# Antibody Fv mutants against a Halarchaeum heavy-metal-associated domain

The target was a heavy-metal-associated domain-containing protein from Halarchaeum; the sequence may represent one domain of it.

Target sequence: MSYTSSRDDAAYERFELSVAGLEAAEESRVAQRVERAPGVREVRPDAAAGVVTLVAEGEVAVGDAEWILETAGYPVE

The site comprised helical residues from Glu26 to Arg36 and from Glu59 to Ala72, with loop residues Ala37 to Gly39, Pro75 and Val76. The binder was an antibody Fv, numbered sequentially along each chain. Binder residues are marked VH or VL, and unmarked residues belong to the target.

Starting design: VH: QVQLVQSGAEVKKPGSSVKVSCKASGYRLNNFYINWVRQAPGQGLEWIGQIDLGDGETNYNAKFQGRVTITVDKSTTTAYMELSSLRSEDTAVYFCAGSGQFELSGALSYWGQGTTVTVSS VL: DIQMTQSPSSLSASVGDRVTITCKASQDIGKYLAWYQQKPGKAPKFLIYYGTDLVWGVPDRFSGSGSGTDFTLTISSLQPEDFATYFCQQWYSGTTTFGQGTKLEIK

In silico complex, binder last:
């Protein structure tokens, strides 16, 4: 079955989320939590820039990632 | 941080209605449910329904369908729950709770402080 | 309607004990289960979501396991502040039901 591989390639987009108060020491933990959102493929936190970059399946996956960030104390602007 | 602040305690007579408010602050996301949950004295938690703060769509527990109306004022990020035809068994603490809309739509992440509603003659 | 049944309804335990609370769903709910802690006079506190994922800031002595129909909340070394009532909650298919609660009393 190649459906998931084909859909993954076609469906994934890059999103950049501005987040408040992300600490460099928390980057790895934040990435681990956000990766658990369905449809999120890659997570690249950058505390110095105040952003979290996602490779994700679209607005649904991004919405779940945003909620996870919010509940961890990192509201998305 | 998201905070949910509810209106004050109510004492009501049977047959009347009550309207409880829940103001969300510190929230920037467009995809947010406000849920209503009640707890009768010494009892467990009972979900009443939810409203999408973005589009105003509601989803009610069938037990309350016909007696409950949940609404939202988007300009103030305030949800309201109105329960009509009150009975003594509606005496409870009423909580609002916030959740995401997708896979976390039922994860009740933030809770208001609760509003005590007492129904007595 | 999806019914959630918790066991036990209450238990007493000592500080330092390992405590296990179970929650059984009347049908397969996948991973769509959360656990809450509630102290008298307070709103519930969000502890665990997706059956296993610990909420940020919750002590790591709390853990959740299970999927499908059988779920477990474990407190590995009970502390005095863990005295509370614990609820499981499902949100499969957009509706929400809670277990009846488990009252944990500290000896």
């Amino acid at each position: 079955m190649s459906y998931t591989s084909s859909r993954d390639d076609a469906a994934y987009e890059r999103f950049e989320l501005s987040v408040a108060g992300l600490e460099a020491a928390e980057e790895s933990r934040v990435a681990q939590r956000v990766e658990r959102a369905p449809g999120v493929r890659e997570v690249r936190p950058d505390a110095a820039a105040g952003v979290v970059t996602l490779v994700a399946e679209g607005e649904v996956a991004v919405g779940d990632a945003e909620w996870i960030l919010e509940t961890a104390g990192y509201p998305v602007e | 941080q998201v905070q949910l602040v509810q209106s004050g305690a109510e004492v009501k007579k049977p047959g009347s209605s009550v309207k409880v408010s829940c103001k969300a602050s510190g929230y920037r996301l467009n995809n947010f449910y406000i849920n209503w949950v009640r707890q009768a004295p010494g009892q467990g938690l009972e979900w009443i329904g939810q409203i999408d703060l973005g589009d105003g769509e509601t989803n009610y527990n069938a037990k309350f369908q016909g007696r409950v109306t949940i609404t939202v004022d988007k300009s103030t990020t305030t949800a309201y729950m109105e329960l009509s035809s009150l009975r003594s068994e509606d005496t409870a603490v009423y909580f609002c709770a916030g959740s995401g809309q997708f896979e976390l739509s039922g994860a009740l992440s933030y809770w208001g402080q609760g509003t005590t509603v007492t129904v007595s003659s | 309607d999806i019914q959630m049944t918790q066991s036990p309804s209450s238990l007493s335990a000592s500080v330092g004990d390992r405590v296990t609370i179970t929650c059984k769903a009347s049908q397969d709910i996948g991973k769509y289960l959360a656990w809450y802690q509630q102290k008298p006079g307070k709103a519930p506190k969000f502890l665990i979501y997706y059956g296993t994922d610990l909420v940020w800031g919750v002590p790591d002595r709390f853990s959740g396991s299970g999927s499908g129909t059988d779920f477990t909340l474990t407190i590995s070394s009970l502390q005095p502040e863990d005295f509370a009532t614990y609820f499981c909650q499902q949100w499969y298919s957009g509706t929400t039901t809670f277990g009846q609660g488990t009252k944990l009393e500290i000896k």

All structures and binding effects here were predicted, not measured, and are presumably reasonable estimates. Each mutant was built on and compared with the reference, the best design so far. The first reference was the starting design, which the model could not place confidently on the target.

## 1. VL T52D + VL W91Y

This mutant ranked better and became the reference. In CDR-L2, VL Asp52 formed a salt bridge with Arg36, a charge pairing unavailable to threonine. VL Tyr91 in CDR-L3 made no consistent contact. The salt bridge was a plausible contributor, but the two mutations were not separated.

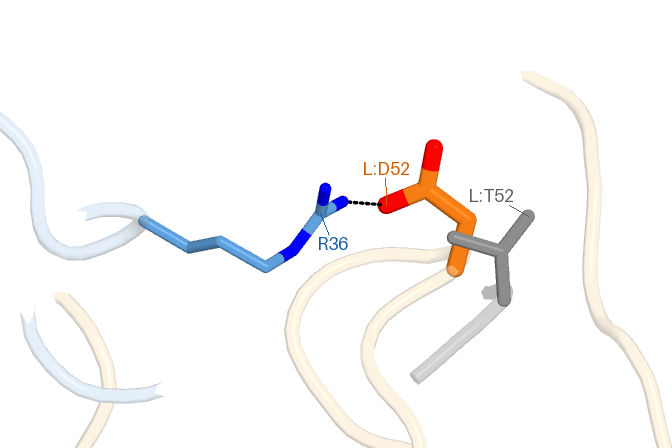
VL T52D beside Arg36, with the old side chain gray, the new one orange and target residues blue. Throughout, dashed lines are the polar contacts of just the one model drawn; a bond that most other predictions lack is treated as absent in the text.

## 2. VH L104K + VL Y50W

Predicted affinity decreased sharply, and the pose became uncertain. VH Leu104 in CDR-H3 had rested against Ala37, Pro38, Asp64, Trp67 and Ile68, with a backbone hydrogen bond to Asp64. Lysine probably suited this largely nonpolar patch poorly, while tryptophan may have been too bulky where VL Tyr50 met Pro38.

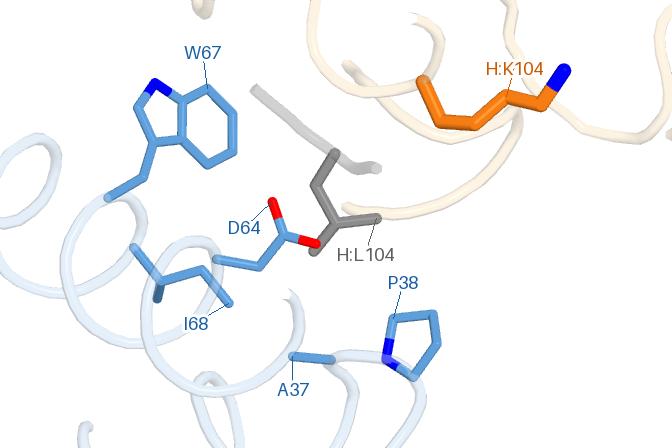
VH L104K overlaid on the reference pose, with Ala37, Pro38, Asp64, Trp67 and Ile68.

## 3. VH L29I + VH E103F

By the model, this mutant was far less likely to bind. VH Leu29 in CDR-H1 had no stable contact. VH Glu103 had touched Pro38 and hydrogen-bonded to Asp64 through its backbone, despite their like charges. Phenylalanine removed that repulsion, yet no reliable pose remained, a result the contacts did not explain.

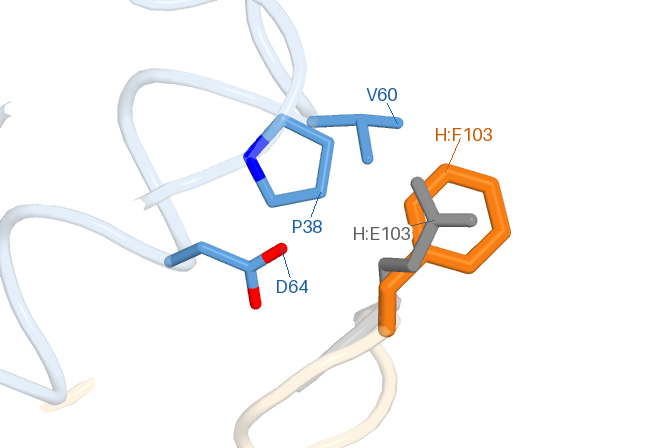
VH E103F with Pro38, Val60 and Asp64.

## 4. VH L29F + VH F102L

The mutant ranked far worse and could not be placed with confidence. The ring of VH Phe102 had lain over Val60 and Gly63. Glycine leaves a helix surface open to a flat ring, which leucine may cover less well. The larger residue at VH 29 could also have disturbed CDR-H1.

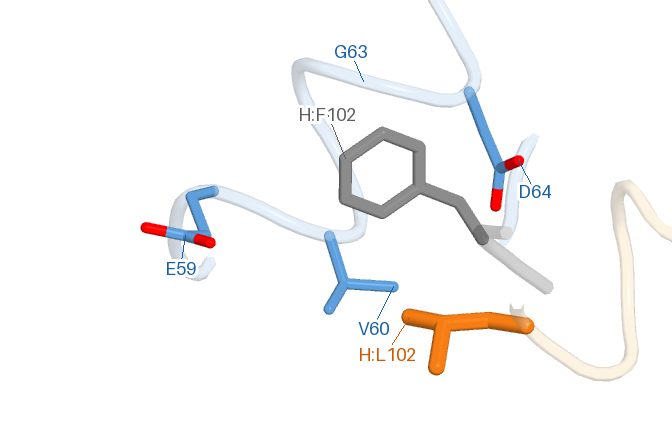
VH F102L superposed on the reference pose, near Glu59, Val60, Gly63 and Asp64.

## 5. VH F102N + VL W56V

The modelled interface deteriorated severely, leaving no dependable pose. Asparagine put a small polar group in place of the ring over Val60 and Gly63. In CDR-L2, VL Trp56 had spanned Arg29, Val30, Arg33 and Ala72, an area too wide for valine. Either loss of aromatic surface could have been responsible.

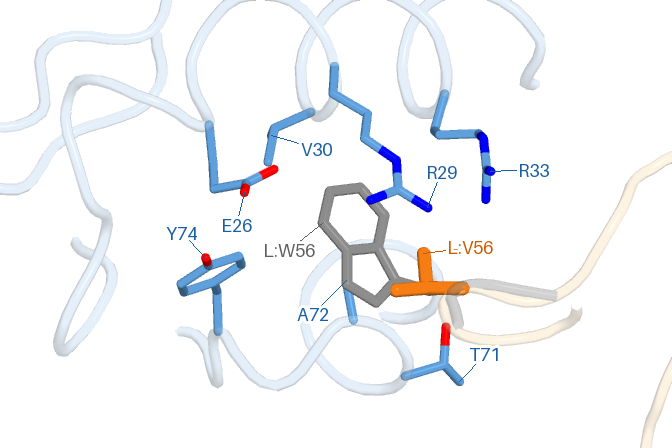
VL W56V overlaid on the reference pose, with target residues including Arg29, Val30, Arg33 and Ala72.

## 6. VH E103V + VH Y110F

Predicted affinity decreased. VH Val103 kept the backbone bond to Asp64 and removed the like charge, but lost Pro38. VH Phe110 lay against Trp67, Glu70 and Thr71, whereas tyrosine had only grazed the last two. VH Arg28 gained contact with Glu77, and VH Phe32 with Trp67. However, VH Leu104, VL Phe46 and VL Tyr49 all lost Trp67, which may have outweighed the gains.

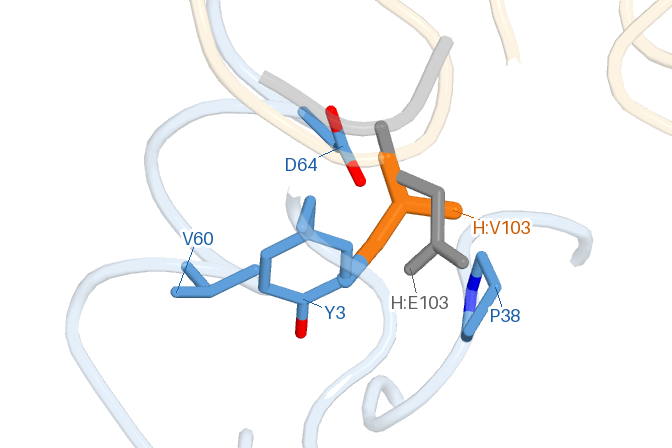
VH E103V with Tyr3, Pro38, Val60 and Asp64.

## 7. VH L29M + VH L104D + VL L54I

This combination ranked far worse, with no trustworthy pose. Aspartate at VH 104 would bring a negative charge into the nonpolar patch and next to Asp64, making it the likeliest cause. VL Leu54 had bonded to Arg33 through its backbone, which isoleucine could in principle also do, and VH Leu29 had lacked a regular contact.

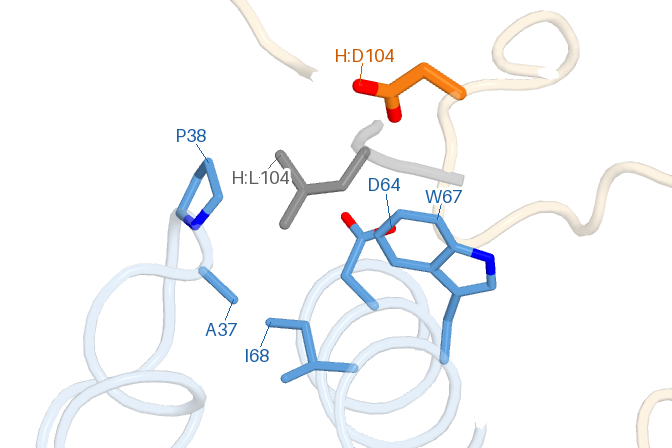
VH L104D superposed on the reference pose, among Ala37, Pro38, Asp64, Trp67 and Ile68.

## 8. VH F102L + VL Y49N + VL Y50M

Binding became much less likely in the model, which no longer settled on a pose. The mutations removed the rings of VH Phe102 from Val60 and Gly63, framework residue VL Tyr49 from Trp67, and VL Tyr50 from Pro38. The smaller or more flexible replacements presumably covered these surfaces less well.

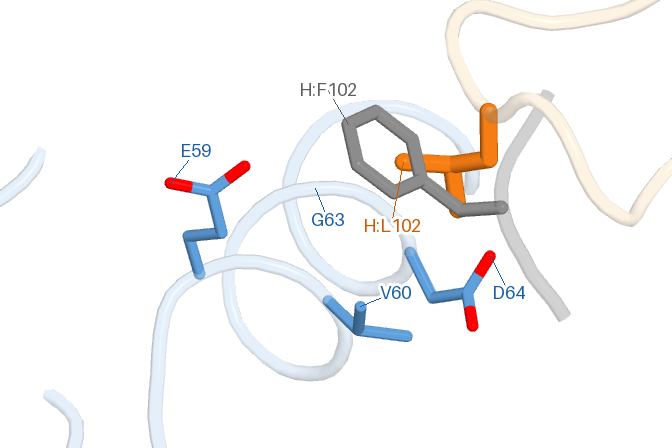
VH F102L overlaid on the reference pose, beside Glu59, Val60, Gly63 and Asp64.

## 9. VH F102Y + VH E103Y

The double tyrosine mutant ranked worse. VH Tyr102 preserved the contacts with Val60 and Gly63, consistent with a ring fitting there. VH Tyr103 reached Val60 but gave up Pro38 and the backbone bond to Asp64. These losses may have cost more than removing the charge repulsion gained.

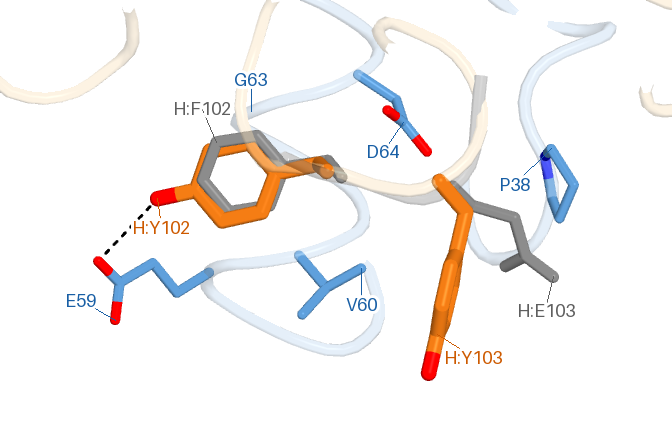
VH E103Y and VH F102Y with Pro38, Glu59, Val60, Gly63 and Asp64.

## 10. VH L29W + VL D53Q + VL W56R

Predicted affinity fell steeply, and confidence in the pose was lost. VL Asp53 had formed a salt bridge with Arg36 that neutral glutamine could not reproduce. Arginine at VL 56 replaced the broad tryptophan ring with a positive charge near Arg29 and Arg33. Both changes probably suited this basic helix poorly, and the part played by VH Trp29 was unclear.

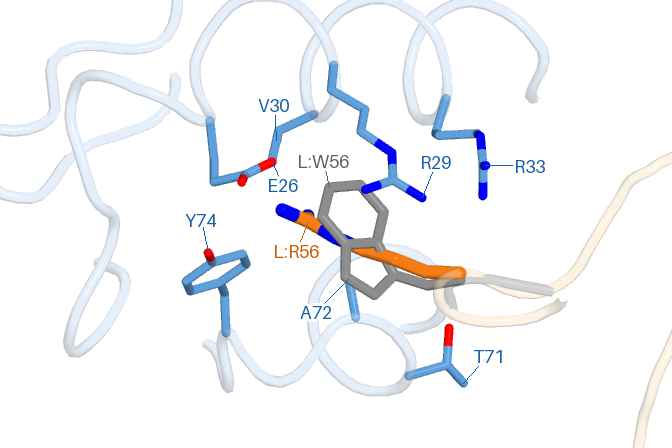
VL W56R superposed on the reference pose, with target residues including Arg29, Val30, Arg33 and Ala72.

## 11. VH L29K + VH S105K

The mutant ranked far worse and had no well-defined pose. VH Ser105 had sat against Trp67, where a long lysine may not have fitted, even with acidic Asp64 nearby. An indirect effect of adding charge at VH 29 was also possible.

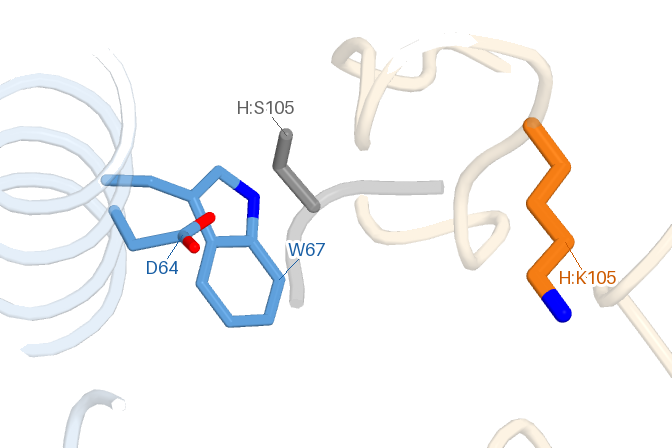
VH S105K overlaid on the reference pose, next to Asp64 and Trp67.

## 12. VH G100Y + VH E103R + VH A107V

The modelled interface improved, and this CDR-H3 mutant became the reference. VH Tyr100 and VH Val107 both reached Trp67, which their smaller predecessors had not steadily touched. VH Arg103 retained Pro38 and the backbone bond to Asp64, added Val60 and removed the like-charge pairing.

Elsewhere, VH Ser105 gained a hydrogen bond to Asp64, VH Tyr110 gained one to Glu70, and VH Arg28 met Glu77. VH Leu104 lost Trp67 and Ile68, and VH Ser109 no longer rested on Trp67. New cover for Trp67 and better charge matching may both have helped.

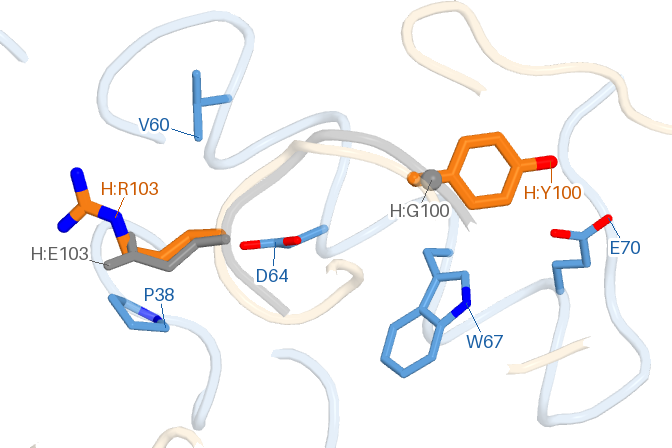
VH E103R and VH G100Y with Pro38, Val60, Asp64, Trp67 and Glu70.

## 13. VH R28W + VH F102N + VL D52W

The model rated this mutant far less likely to bind and gave no secure pose. VH Arg28 had touched Val76 and Glu77 and hydrogen-bonded to the Val76 backbone. The mutations also removed the ring over Val60 and Gly63 and the VL Asp52 salt bridge to Arg36. Added bulk apparently could not replace these interactions.

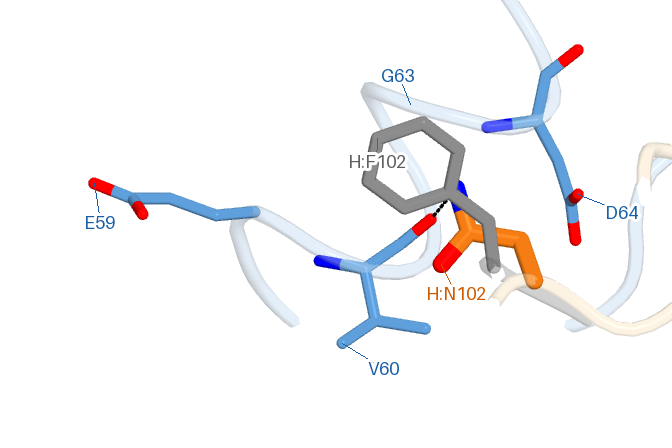
VH F102N with Glu59, Val60, Gly63 and Asp64.

## 14. VH Q101S + VH R103E

Predicted affinity decreased. Neither residue at VH 101 contacted the target consistently. The restored VH Glu103 kept Pro38 and the backbone bond to Asp64 but lost Val60. VH Arg28 also lost Glu77, VL Tyr49 lost its hydrogen bond to Arg33, and VL Asp53 no longer lay against Arg33. This supported arginine near acidic Asp64, although an indirect effect of VH Ser101 was not excluded.

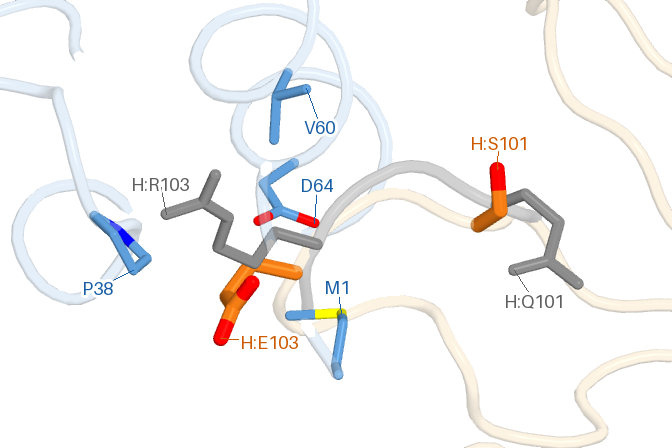
VH R103E and VH Q101S with Met1, Pro38, Val60 and Asp64.

## 15. VH L104Y + VL W56N

The modelled interface deteriorated greatly, and the placement became unreliable. Tyrosine may have been too large for the space VH Leu104 occupied beside Ala37, Pro38 and Asp64. Asparagine, like valine and arginine before it, lacked the broad ring with which VL Trp56 covered Arg29, Val30, Arg33 and Ala72.

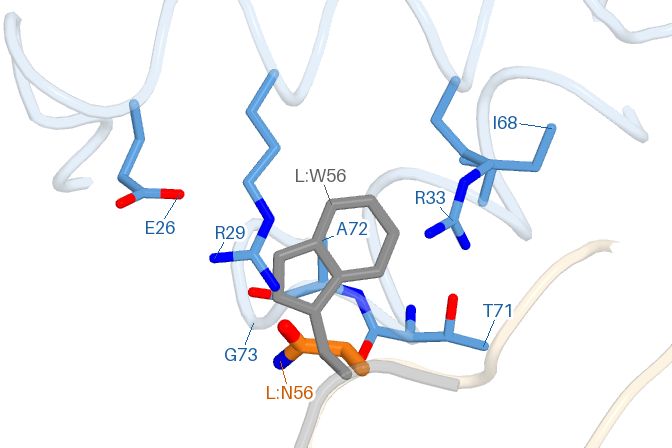
VL W56N superposed on the reference pose, with target residues including Arg29, Arg33, Thr71 and Ala72.

## 16. VH L29M + VL Y49I

This mutant ranked far worse, without a convincing pose. In the current reference, VH Leu29 contacted Glu66 and Trp67, and methionine may have altered that fit. VL Tyr49 lay against Trp67 and Ile68 while hydrogen-bonding to Arg33. Isoleucine offered neither its ring nor its hydroxyl.

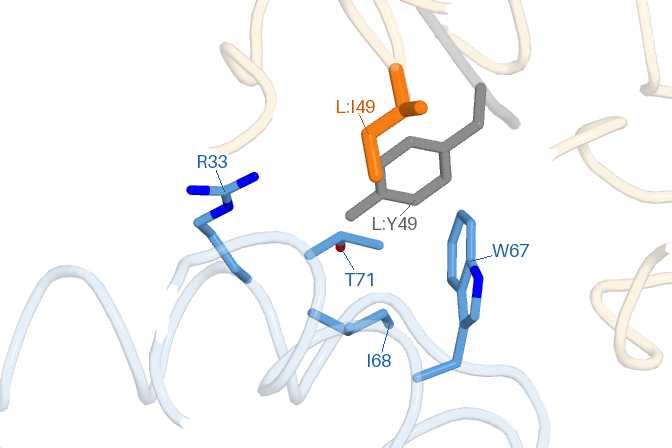
VL Y49I with Arg33, Trp67, Ile68 and Thr71.

## 17. VH Y100K + VL Y49V

Predicted affinity dropped markedly, and the pose was again uncertain. Both tyrosines had contacted Trp67, and VL Tyr49 had also engaged Arg33 and Ile68. Flexible lysine and short valine were probably poor substitutes for rings against this tryptophan.

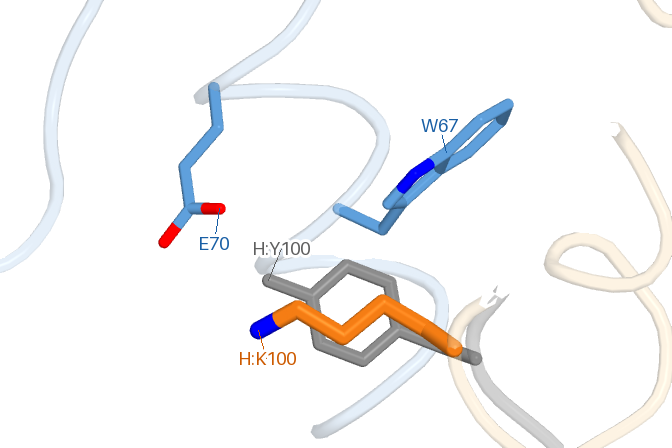
VH Y100K with Trp67 and Glu70.

## 18. VH Q101G + VH L104I

By the model, this mutant was more likely to bind, and it became the reference. VH Ile104 kept Ala37, Pro38 and Asp64, including the backbone bond, and regained Trp67 and Ile68. VH Arg28 lost its bond to Val76 and its contact with Glu77. Isoleucine's branching may have filled the patch better, though VH Gly101, which like glutamine made no lasting contact, could have helped the loop adjust.

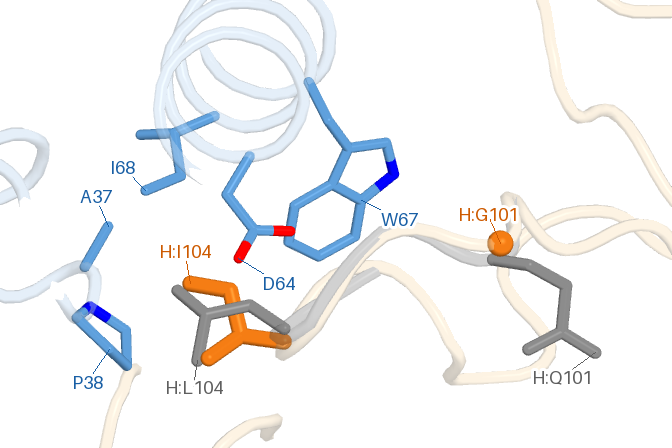
VH L104I and VH Q101G with Ala37, Pro38, Asp64, Trp67 and Ile68.

## Final design and target preferences

Mutant 18 was the best overall, ranking far better than the start with a confidently predicted interface. It carried VH G100Y + Q101G + E103R + L104I + A107V and VL T52D + W91Y.

Final design: VH: QVQLVQSGAEVKKPGSSVKVSCKASGYRLNNFYINWVRQAPGQGLEWIGQIDLGDGETNYNAKFQGRVTITVDKSTTTAYMELSSLRSEDTAVYFCAGSYGFRISGVLSYWGQGTTVTVSS VL: DIQMTQSPSSLSASVGDRVTITCKASQDIGKYLAWYQQKPGKAPKFLIYYGDDLVWGVPDRFSGSGSGTDFTLTISSLQPEDFATYFCQQYYSGTTTFGQGTKLEIK

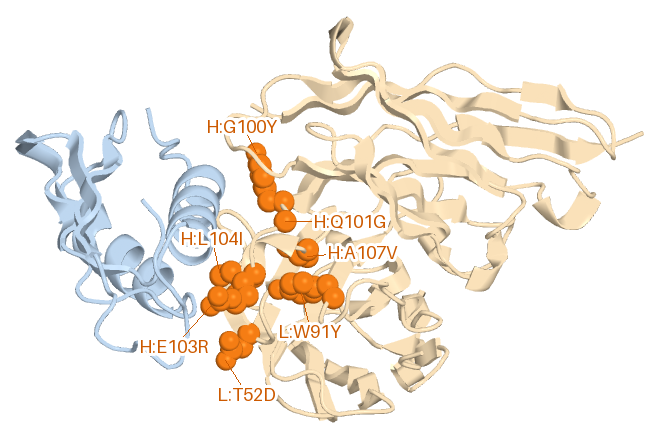
The final complex, with the target pale blue, the binder pale orange and side chains that differ from the start as orange spheres.

Because mutations were always combined, individual preferences remained inferences. The predictions favored surrounding Trp67 with aromatic and aliphatic side chains: VH Leu29, Tyr100 and Val107, and VL Phe46 and Tyr49. They favored a branched, nonpolar residue at VH 104 between Pro38, Trp67 and Ile68, a ring at VH 102 over Val60 and Gly63, and VL Tyr50 against Pro38. Near the acidic helix, they favored arginine at VH 103, a small serine at VH 105, backbone hydrogen bonds to Asp64, and VH Tyr110 bonded to Glu70.

On the basic helix, the model favored aspartates at VL 52 and 53 for Arg36, the VL Tyr49 hydrogen bond to Arg33, and tryptophan at VL 56 across Arg29, Val30, Arg33 and Ala72. The changes to avoid, by these predictions, were charge or excess bulk at VH 104, lysine at VH 105, loss of the contacting aromatic rings or the Arg36 salt bridges, and possibly any replacement of VH Leu29.